# Reading a predicted interface on a cupin domain, mutation by mutation

Target, a Cupin 2 conserved barrel domain-containing protein from the Parcubacteria group (possibly one domain of it): MKVSACVGTTVSRLAPVEGLQCLRVEVAPHGEIPLHRHDCAATMIVIAGTARKLLASGRPGRMVRAGEVVVKQPRELHGFVDIGPEGFKFISLSSGEGIVKGESTWDIEFA

Starting binder, a 74-residue minibinder: MTMKLKYITENGKVYEIEADSYEEIMRKVLKIEGKNPDDYELIERGYDEDRRAIFFAVRKKGTDEVTFYRVYLI

Co-folded model of the target and the binder:
């Protein structure tokens, strides 16, 4: 697993919300989050910018922008490319032990 | 021993850097991004042979903020 496969990506752990792990994720304009998956279900709330969501095939899919909510099932492959000029920022709420385990390690499975 | 590397910044500028260690790579990349390397600690590092890329992650000291970077072998 290549935990550091993300580029230009900053992850901050916020206070949990009702037992859900809460992360703020910021992706710079020339960054990316490659195709990956994790065991937990997660809901992302886009708060700024744009990105193209990858399909499970790894092919770029639809554009996602501020105000949208993206729900991901356990182990669903996903990722984000073609980050807009304002970057791409979102809040992630995840179940169980979450996406980040231990001290700030992004412990997820990249394809 | 000296690695020649390409770094693409957050705003898309391309820099060539030379370094002999992960620590030196980290410090140069952080300086390019306008950050003080002494405020950060290296928490992950490795090499992706398929992409010919060195990757690393830093944590801003005293926080839960982690940033992921990648540089490419030239």
């Amino acid at each position: 697993m290549k935990v550091s496969a993300c580029v230009g990506t900053t992850v901050s752990r916020l206070a949990p919300v009702e037992g859900l792990q809460c992360l703020r994720v910021e992706v710079a304009p020339h960054g990316e989050i490659p195709l990956h998956r994790h065991d937990c279900a997660a809901t992302m709330i886009v708060i700024a910018g744009t990105a193209r969501k990858l399909l499970a095939s790894g092919r770029p899919g639809r554009m996602v922008r501020a105000g949208e909510v993206v729900v991901k099932q356990p182990r669903e492959l996903h990722g984000f490319v073609d980050i807009g000029p304002e970057g791409f920022k979102f809040i992630s709420l995840s179940s169980g032990e979450g996406i980040v385990k231990g001290e700030s390690t992004w412990d997820i499975e990249f394809a | 021993m000296t690695m020649k590397l390409k770094y693409i910044t957050e705003n898309g500028k391309v820099y060539e850097i030379e370094a002999d260690s992960y620590e030196e790579i980290m410090r140069k990349v952080l300086k390019i991004e306008g950050k003080n390397p002494d405020d950060y600690e290296l928490i992950e590092r490795g090499y992706d042979e398929d992409r010919r890329a060195i990757f690393f992650a830093v944590r801003k000291k005293g926080t839960d903020e982690v940033t992921f970077y990648r540089v490419y072998l030239i």

Cupins are a large family of small β-barrel proteins. Here the binder's last strand lies along the target's G8–R13 strand. V66 and F68 of the binder make backbone H-bonds with V11, G8 and T9 of the target, while the F68 ring rests on S4, C6, T9 and W106. T67 bonds to T10, and R70 reaches the A5 backbone, V7 and E32. Around this core, F55 touches S4, R59 pairs with E103, D64 and E65 meet R13 and T10, and E10 sits by A28 and H30.

All of this, structures and binding effects alike, is a reasonable guess from a structure prediction model; nothing has been measured. Each design below mutates the incumbent, the best design so far.

## Strands 3 and 4 and the loop between them

The first design carries E44T and A57S. As for this pair, the binder is predicted to end up binding far worse, so the incumbent stays. E44, on strand 3, only grazes V3, S4 and T105 of the target, and A57, on strand 4, touches nothing there. With both changed, the model finds no trustworthy placement. Losing a negative charge at 44 may matter, but the pair can't be split.

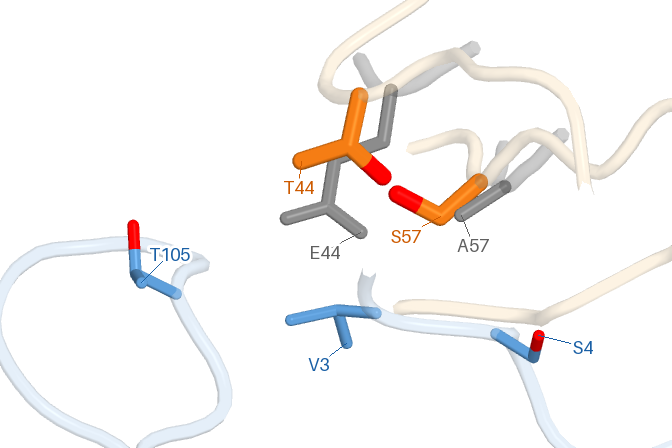
Close-up of E44T and A57S, with old side chains gray, new ones orange and target residues V3, S4 and T105 blue. Dashes in these pictures mark polar contacts in a single prediction; some don't hold up in repeat predictions, and the text doesn't count them.

Next come N11D and D48E. In silico, the double variant's affinity declines heavily relative to the incumbent, which is kept. N11 sits in a loop at the fringe of H30, and D48, on strand 3, has no regular partner on the target. Both changes are small, yet the predicted complex is no longer settled. The old contacts are too slight to explain that.

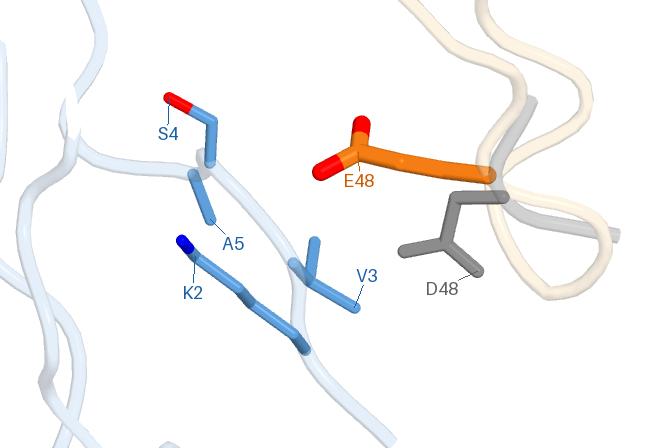
Close-up of D48E, with target residues K2, V3, S4 and A5.

R51A trims a long, positively charged side chain in the loop after strand 3. As far as binding the target goes, R51A is predicted to be strongly detrimental, and it is dropped. R51 has no lasting contact with the target, and the variant gives no dependable pose. Any effect is probably indirect, perhaps through the loop itself, but the contacts don't show how.

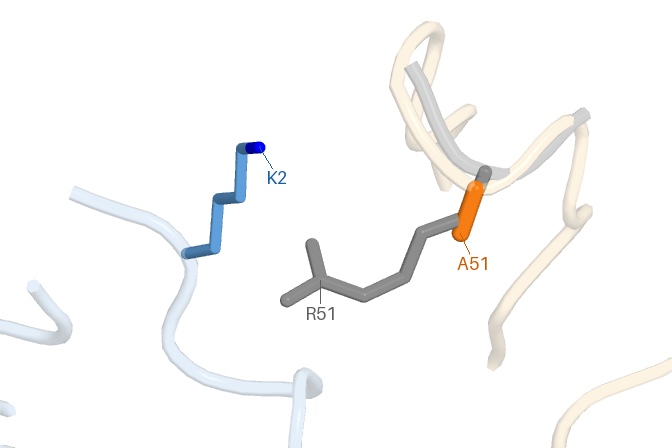
Close-up of R51A, the variant laid onto the earlier design's pose, with target residue K2.

## The last strand and the first loop

L73F puts an aromatic ring near the end of strand 5. When L73F is applied, contact with the target should weaken, by a clear but not extreme margin, so the incumbent stands. L73 doesn't reach the target, and the model can't place the variant reliably. The extra bulk may disturb the binder's own packing, though no contact confirms it.

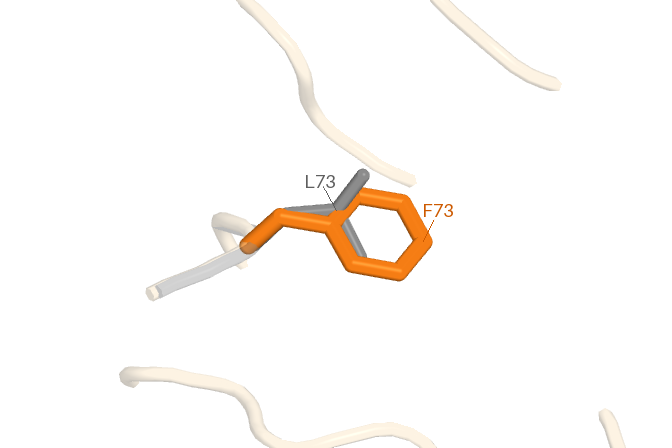
Close-up of L73F, the variant laid onto the earlier design's pose, with no target residue near enough to draw.

E10P and T67S arrive together. As for this pair, the binder is expected to end up binding worse, and neither mutation is kept. E10 rests on A28 and shares a backbone H-bond with H30; T67 bonds to T10. The new pose is too uncertain to read. Proline has less backbone H-bonding capacity, which may cost the H30 link, but T67S could also contribute.

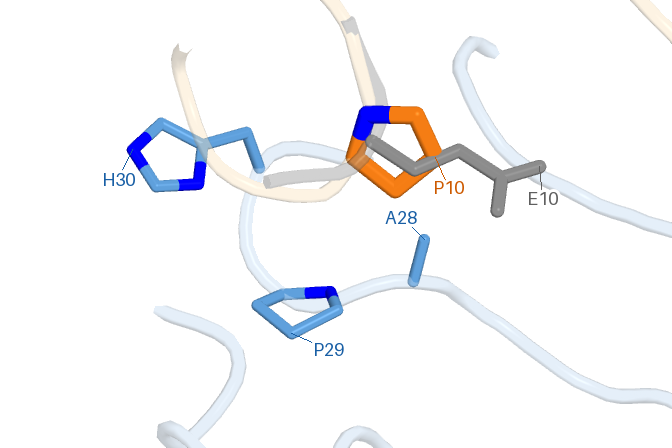
Close-up of E10P, with target residues A28, P29 and H30.

Y69D swaps a large aromatic for a short acid in the middle of strand 5. In silico, the Y69D variant's affinity improves over the incumbent, so D69 is carried forward. Y69 has no stable contact with the target, whereas the D69 side chain H-bonds to the backbone of G8. Its neighbor F68 also gains V11 and T105. A small polar group probably suits the exposed backbone here better than a ring.

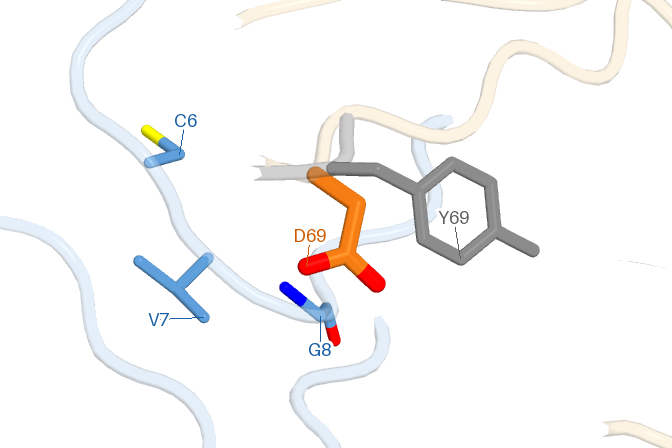
Close-up of Y69D, with target residues C6, V7 and G8.

E10S and G46E are then added to that design. As far as binding the target goes, the pair is predicted to be strongly beneficial, and both become part of the incumbent. S10 gives up the backbone bond to H30 and merely brushes A28, P29 and H30. On strand 3, G46 touched nothing; E46 lies against M1 and V3, and its side chain H-bonds to the backbone of K2 and V3. E44 now meets V3 and F55 meets A5, while R70 loses its bond to the A5 backbone. The new contacts at 46 are a likely source of the gain, but this design alone can't apportion it.

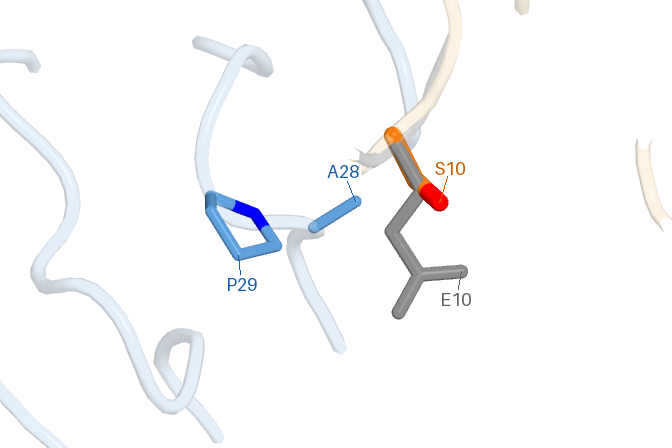
Close-up of E10S, with target residues A28 and P29.

## The inner strand and the target's N-terminus

I17L is a subtle change of shape on strand 2. When I17L is applied, contact with the target should weaken greatly, and the incumbent is retained. I17 doesn't touch the target, and the variant has no reliable pose. Leucine branches differently from isoleucine, so the binder's own packing may suffer, but that is a guess.

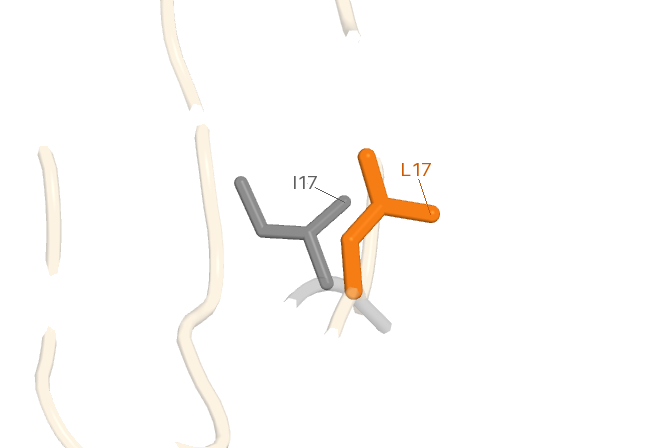
Close-up of I17L, the variant laid onto the earlier design's pose, with no target residue near enough to draw.

E44K and E46Y alter two strand 3 acids at once. As for this pair, the binder is predicted to end up binding far worse, and both acids stay. E44 sits on V3 and T105 and H-bonds to T105; K44 keeps only a light touch on V3. Y46 holds on to V3, including an H-bond to its backbone, but loses M1 and K2. D48 and F55 also let go of M1. Adding positive charge close to K2 may be unfavorable, though the two mutations can't be separated.

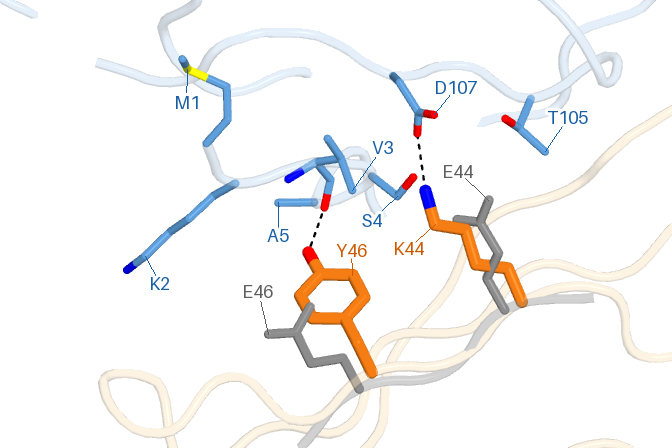
Close-up of E46Y and E44K, with target residues M1, K2, V3, S4, A5, T105 and D107.

E44A and D69F are tried together. In silico, the double variant's affinity falls far below that of the incumbent, which stays. E44 brings its contacts with V3 and T105, while D69 here lies only lightly against C6, V7 and G8. Neither replacement side chain can H-bond, which may hurt, but the pose is too uncertain to show what is lost or which mutation matters more.

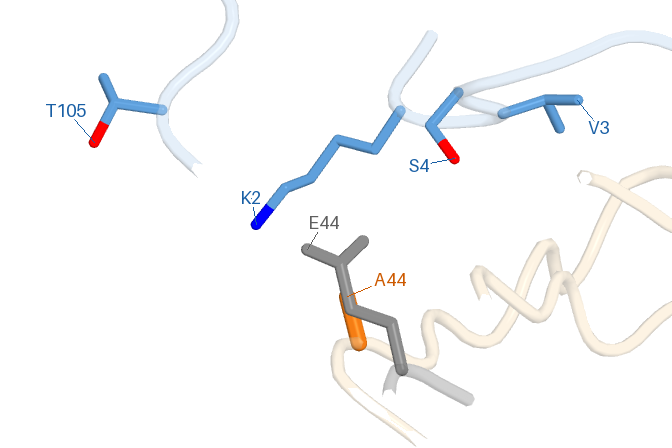
Close-up of E44A, with target residues K2, V3, S4 and T105.

## Around the first loop

N11H and G12Y enlarge two residues that skim H30. As far as binding the target goes, the pair is predicted to be detrimental, and it is not kept. Y12 does find partners, resting on P29 and H30 and H-bonding to the P29 backbone, and D69 bonds to H30. H11 has no firm contact. Meanwhile I43 and V66 leave T105, and E44 loses its H-bond there. The added bulk may favor the loop at the expense of the T105 side.

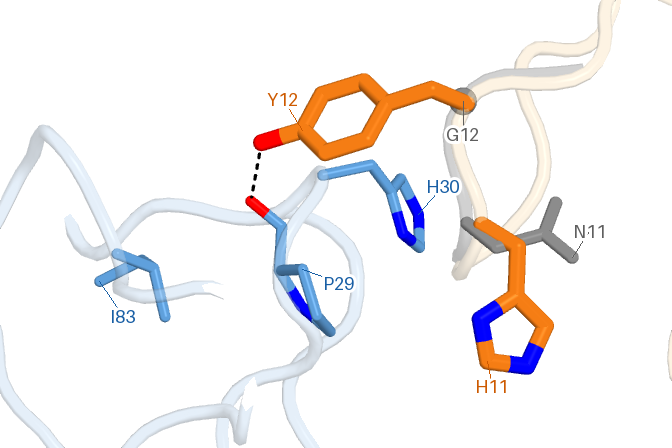
Close-up of G12Y and N11H, with target residues P29, H30 and I83.

I8L changes a strand 1 residue that has no steady partner on the target. When I8L is applied, contact with the target should weaken, so the incumbent holds. L8 does rest on A28, but the whole binder adopts a different pose. One new nonpolar contact evidently doesn't make up for that in the prediction; why so mild a change moves the binder is unclear.

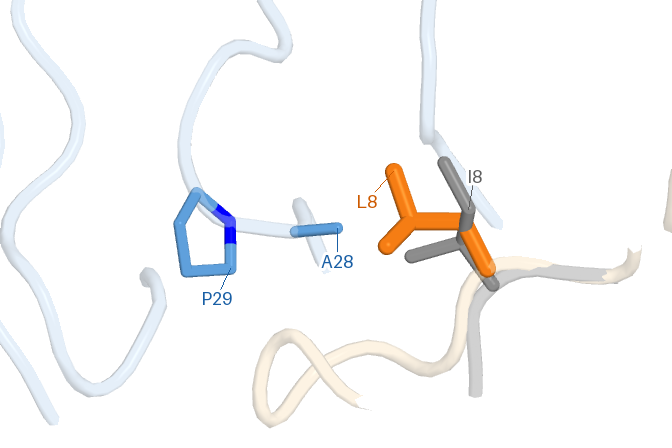
Close-up of I8L, the old binder laid onto the new pose, with target residues A28 and P29.

R45A and F55N remove a charge from strand 3 and a ring from strand 4. As for this pair, the binder is expected to end up binding better, and both mutations join the incumbent. Position 45 skims V3 before and after. F55 covers M1 and A5; N55 keeps only A5. Elsewhere, R70 regains its H-bond to the A5 backbone and its salt bridge with E32, while I43 and V66 leave T105. A smaller, polar residue at 55 may leave R70 freer to engage, but R45A could share the credit.

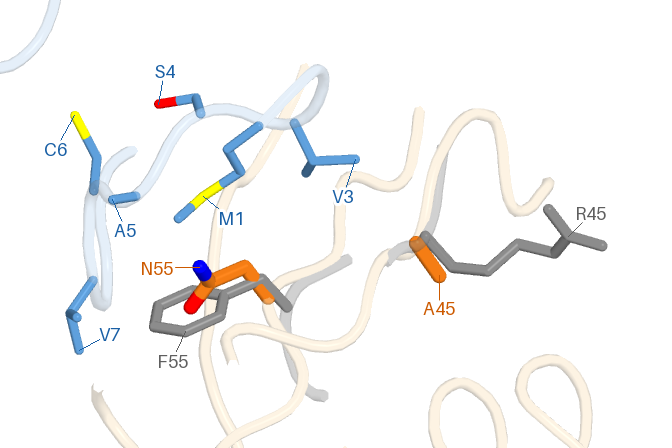
Close-up of F55N and R45A, with target residues M1, V3, S4, A5, C6 and V7.

S10E puts the original glutamate back in the first loop. In silico, the S10E variant's affinity declines sharply relative to the incumbent, so serine stays. Oddly, E10 sits more fully on P29 and H30 than S10, which just brushes them and A28. The contacts therefore don't explain the loss. Still, this single mutation supports serine over glutamate in the present design.

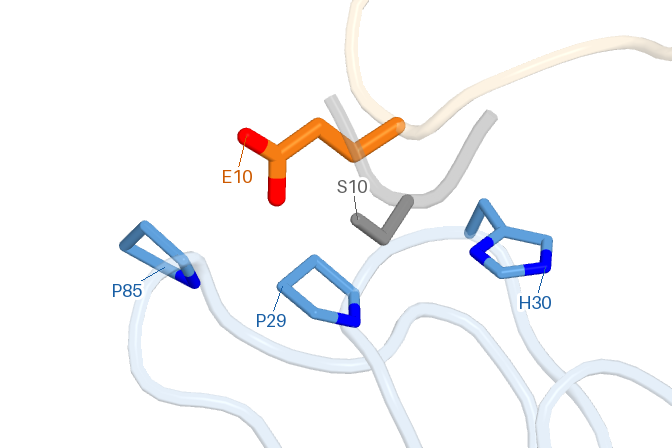
Close-up of S10E, the old binder laid onto the new pose, with target residues P29, H30 and P85.

## The last strand and its neighbors again

D69F now appears alone. As far as binding the target goes, D69F is predicted to be strongly detrimental, and D69 remains. Its H-bond to the G8 backbone disappears, and F69 finds no stable partner. E44 and E46 also come away from V3, despite new contacts from N55 to S4, F68 to V3 and D64 to the R13 backbone. The phenylalanine side chain can't H-bond, a plausible reason for the loss.

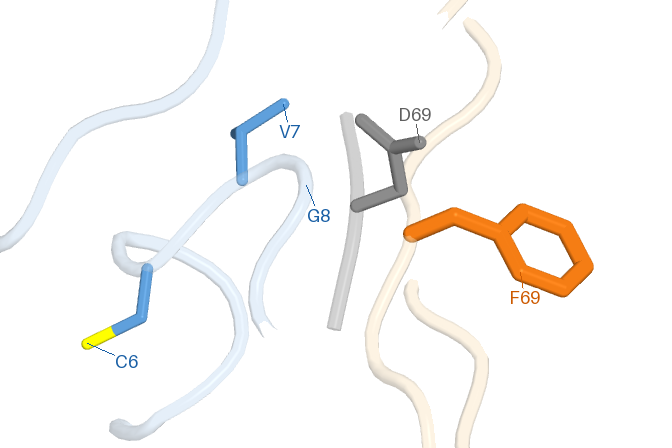
Close-up of D69F, with target residues C6, V7 and G8.

T9R places a long positive side chain on strand 1. When T9R is applied, contact with the target should weaken, and the incumbent is unchanged. T9 lightly touches P29 and H30; R9 touches only H30. S10 and D69 actually gain contacts with H30, so the listed contacts don't account for the decline.

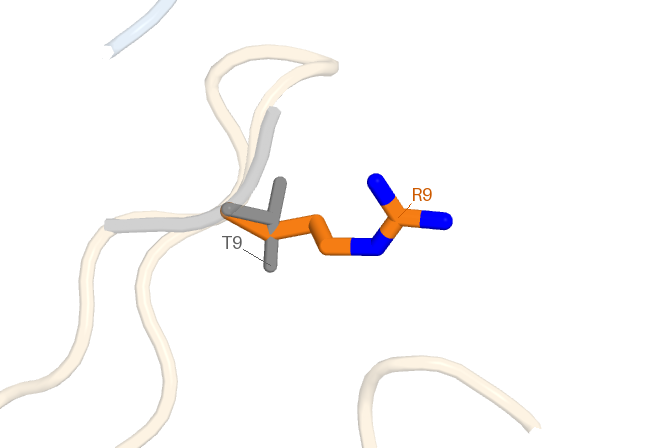
Close-up of T9R, with no target residue near enough to draw.

E65Q and R70K are both conservative in size. As for this pair, the binder is predicted to end up binding worse, and neither is adopted. Q65 rests on T10 just as E65 does. K70 stays on V7 but loses both the H-bond to the A5 backbone and the salt bridge with E32, while N55 gains V3. Lysine keeps the charge but has fewer H-bonding groups than arginine, a likely factor, though E65Q isn't excluded.

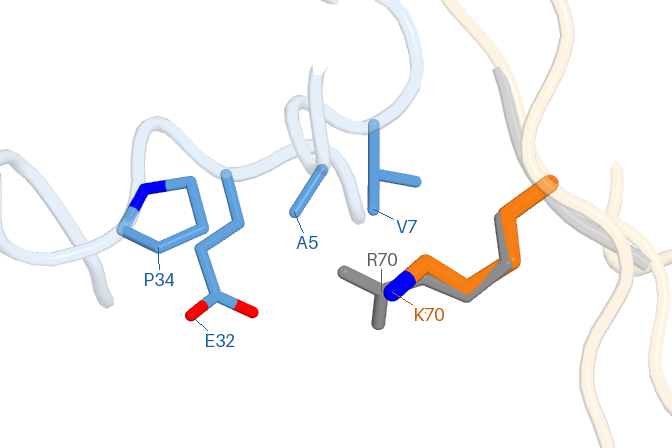
Close-up of R70K, with target residues A5, V7, E32 and P34.

F56L and R59H both fall on strand 4. In silico, the double variant's affinity drops far below the incumbent's, and both are rejected. R59's side chain H-bonds to the E103 backbone; H59 makes no lasting contact. Position 56 shifts from skimming V3 to skimming S4. E44 gains a salt bridge with K2, but E44 and E46 both leave V3. Histidine's shorter reach may cost the E103 bond, with F56L an open question.

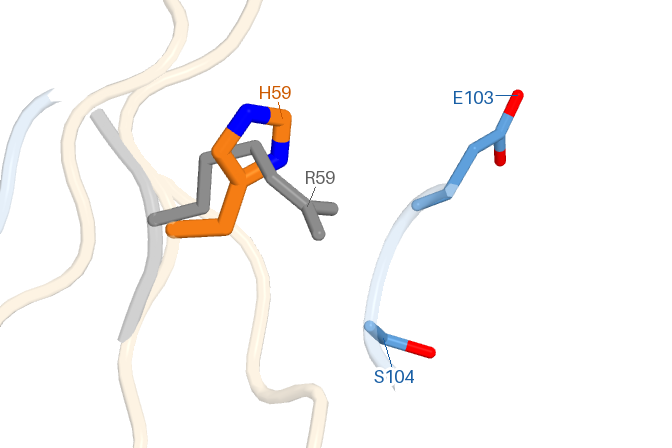
Close-up of R59H, with target residues E103 and S104.

A57D adds a negative charge to strand 4. As far as binding the target goes, A57D is predicted to be strongly detrimental, so A57 stays. A57 skims V3; D57 skims V3 and S4, and F68 gains T9. Nothing listed is lost, so the contacts leave the result unexplained.

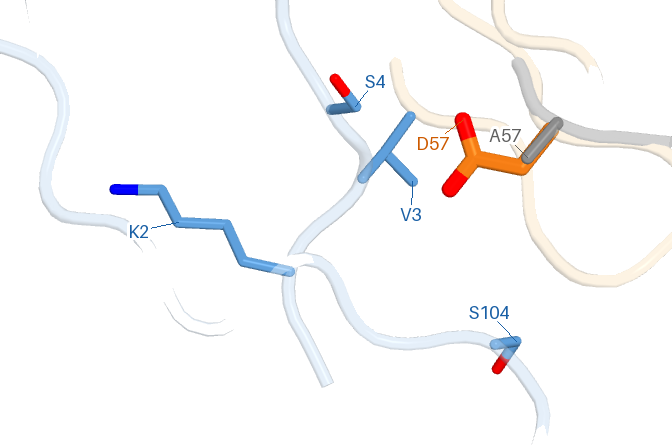
Close-up of A57D, with target residues K2, V3, S4 and S104.

The best design overall is therefore the incumbent carrying E10S, R45A, G46E, F55N and Y69D. It is predicted to bind far better than the start, with a confidently modelled interface.

Final binder: MTMKLKYITSNGKVYEIEADSYEEIMRKVLKIEGKNPDDYELIEAEYDEDRRAINFAVRKKGTDEVTFDRVYLI

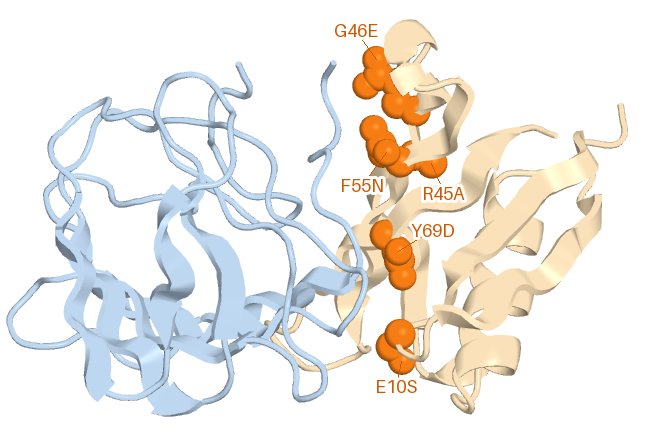
The whole final complex, target pale blue and binder pale orange, with side chains that differ from the start as orange spheres.

## What this target wants from a binder

The predictions favor a last strand that pairs with G8–V11 through the backbone of V66 and F68. The F68 ring, never mutated here, covers S4, C6, V11, T105 and W106. Position 69 wants a short acid that can bond to the G8 backbone; both aromatics tried there do worse. R70 looks best as arginine, reaching A5, V7 and E32, though lysine was tested only alongside E65Q.

On strand 3, acids at 44 and 46 suit the V3, T105 and N-terminal region. Every replacement of E44 fares far worse, but always with a partner mutation. On strand 4, R59 holds the E103 backbone, N55 is favored only as a pair with A45, and A57 is best left alone. In the first loop, serine beats glutamate at position 10, for reasons the contacts don't show.

Avoid judging a mutation by added contacts alone: G12Y with N11H, I8L and S10E all gain some and still lose ground. Be equally wary of residues that never touch the target, since I17L, R51A and L73F are all predicted to weaken binding.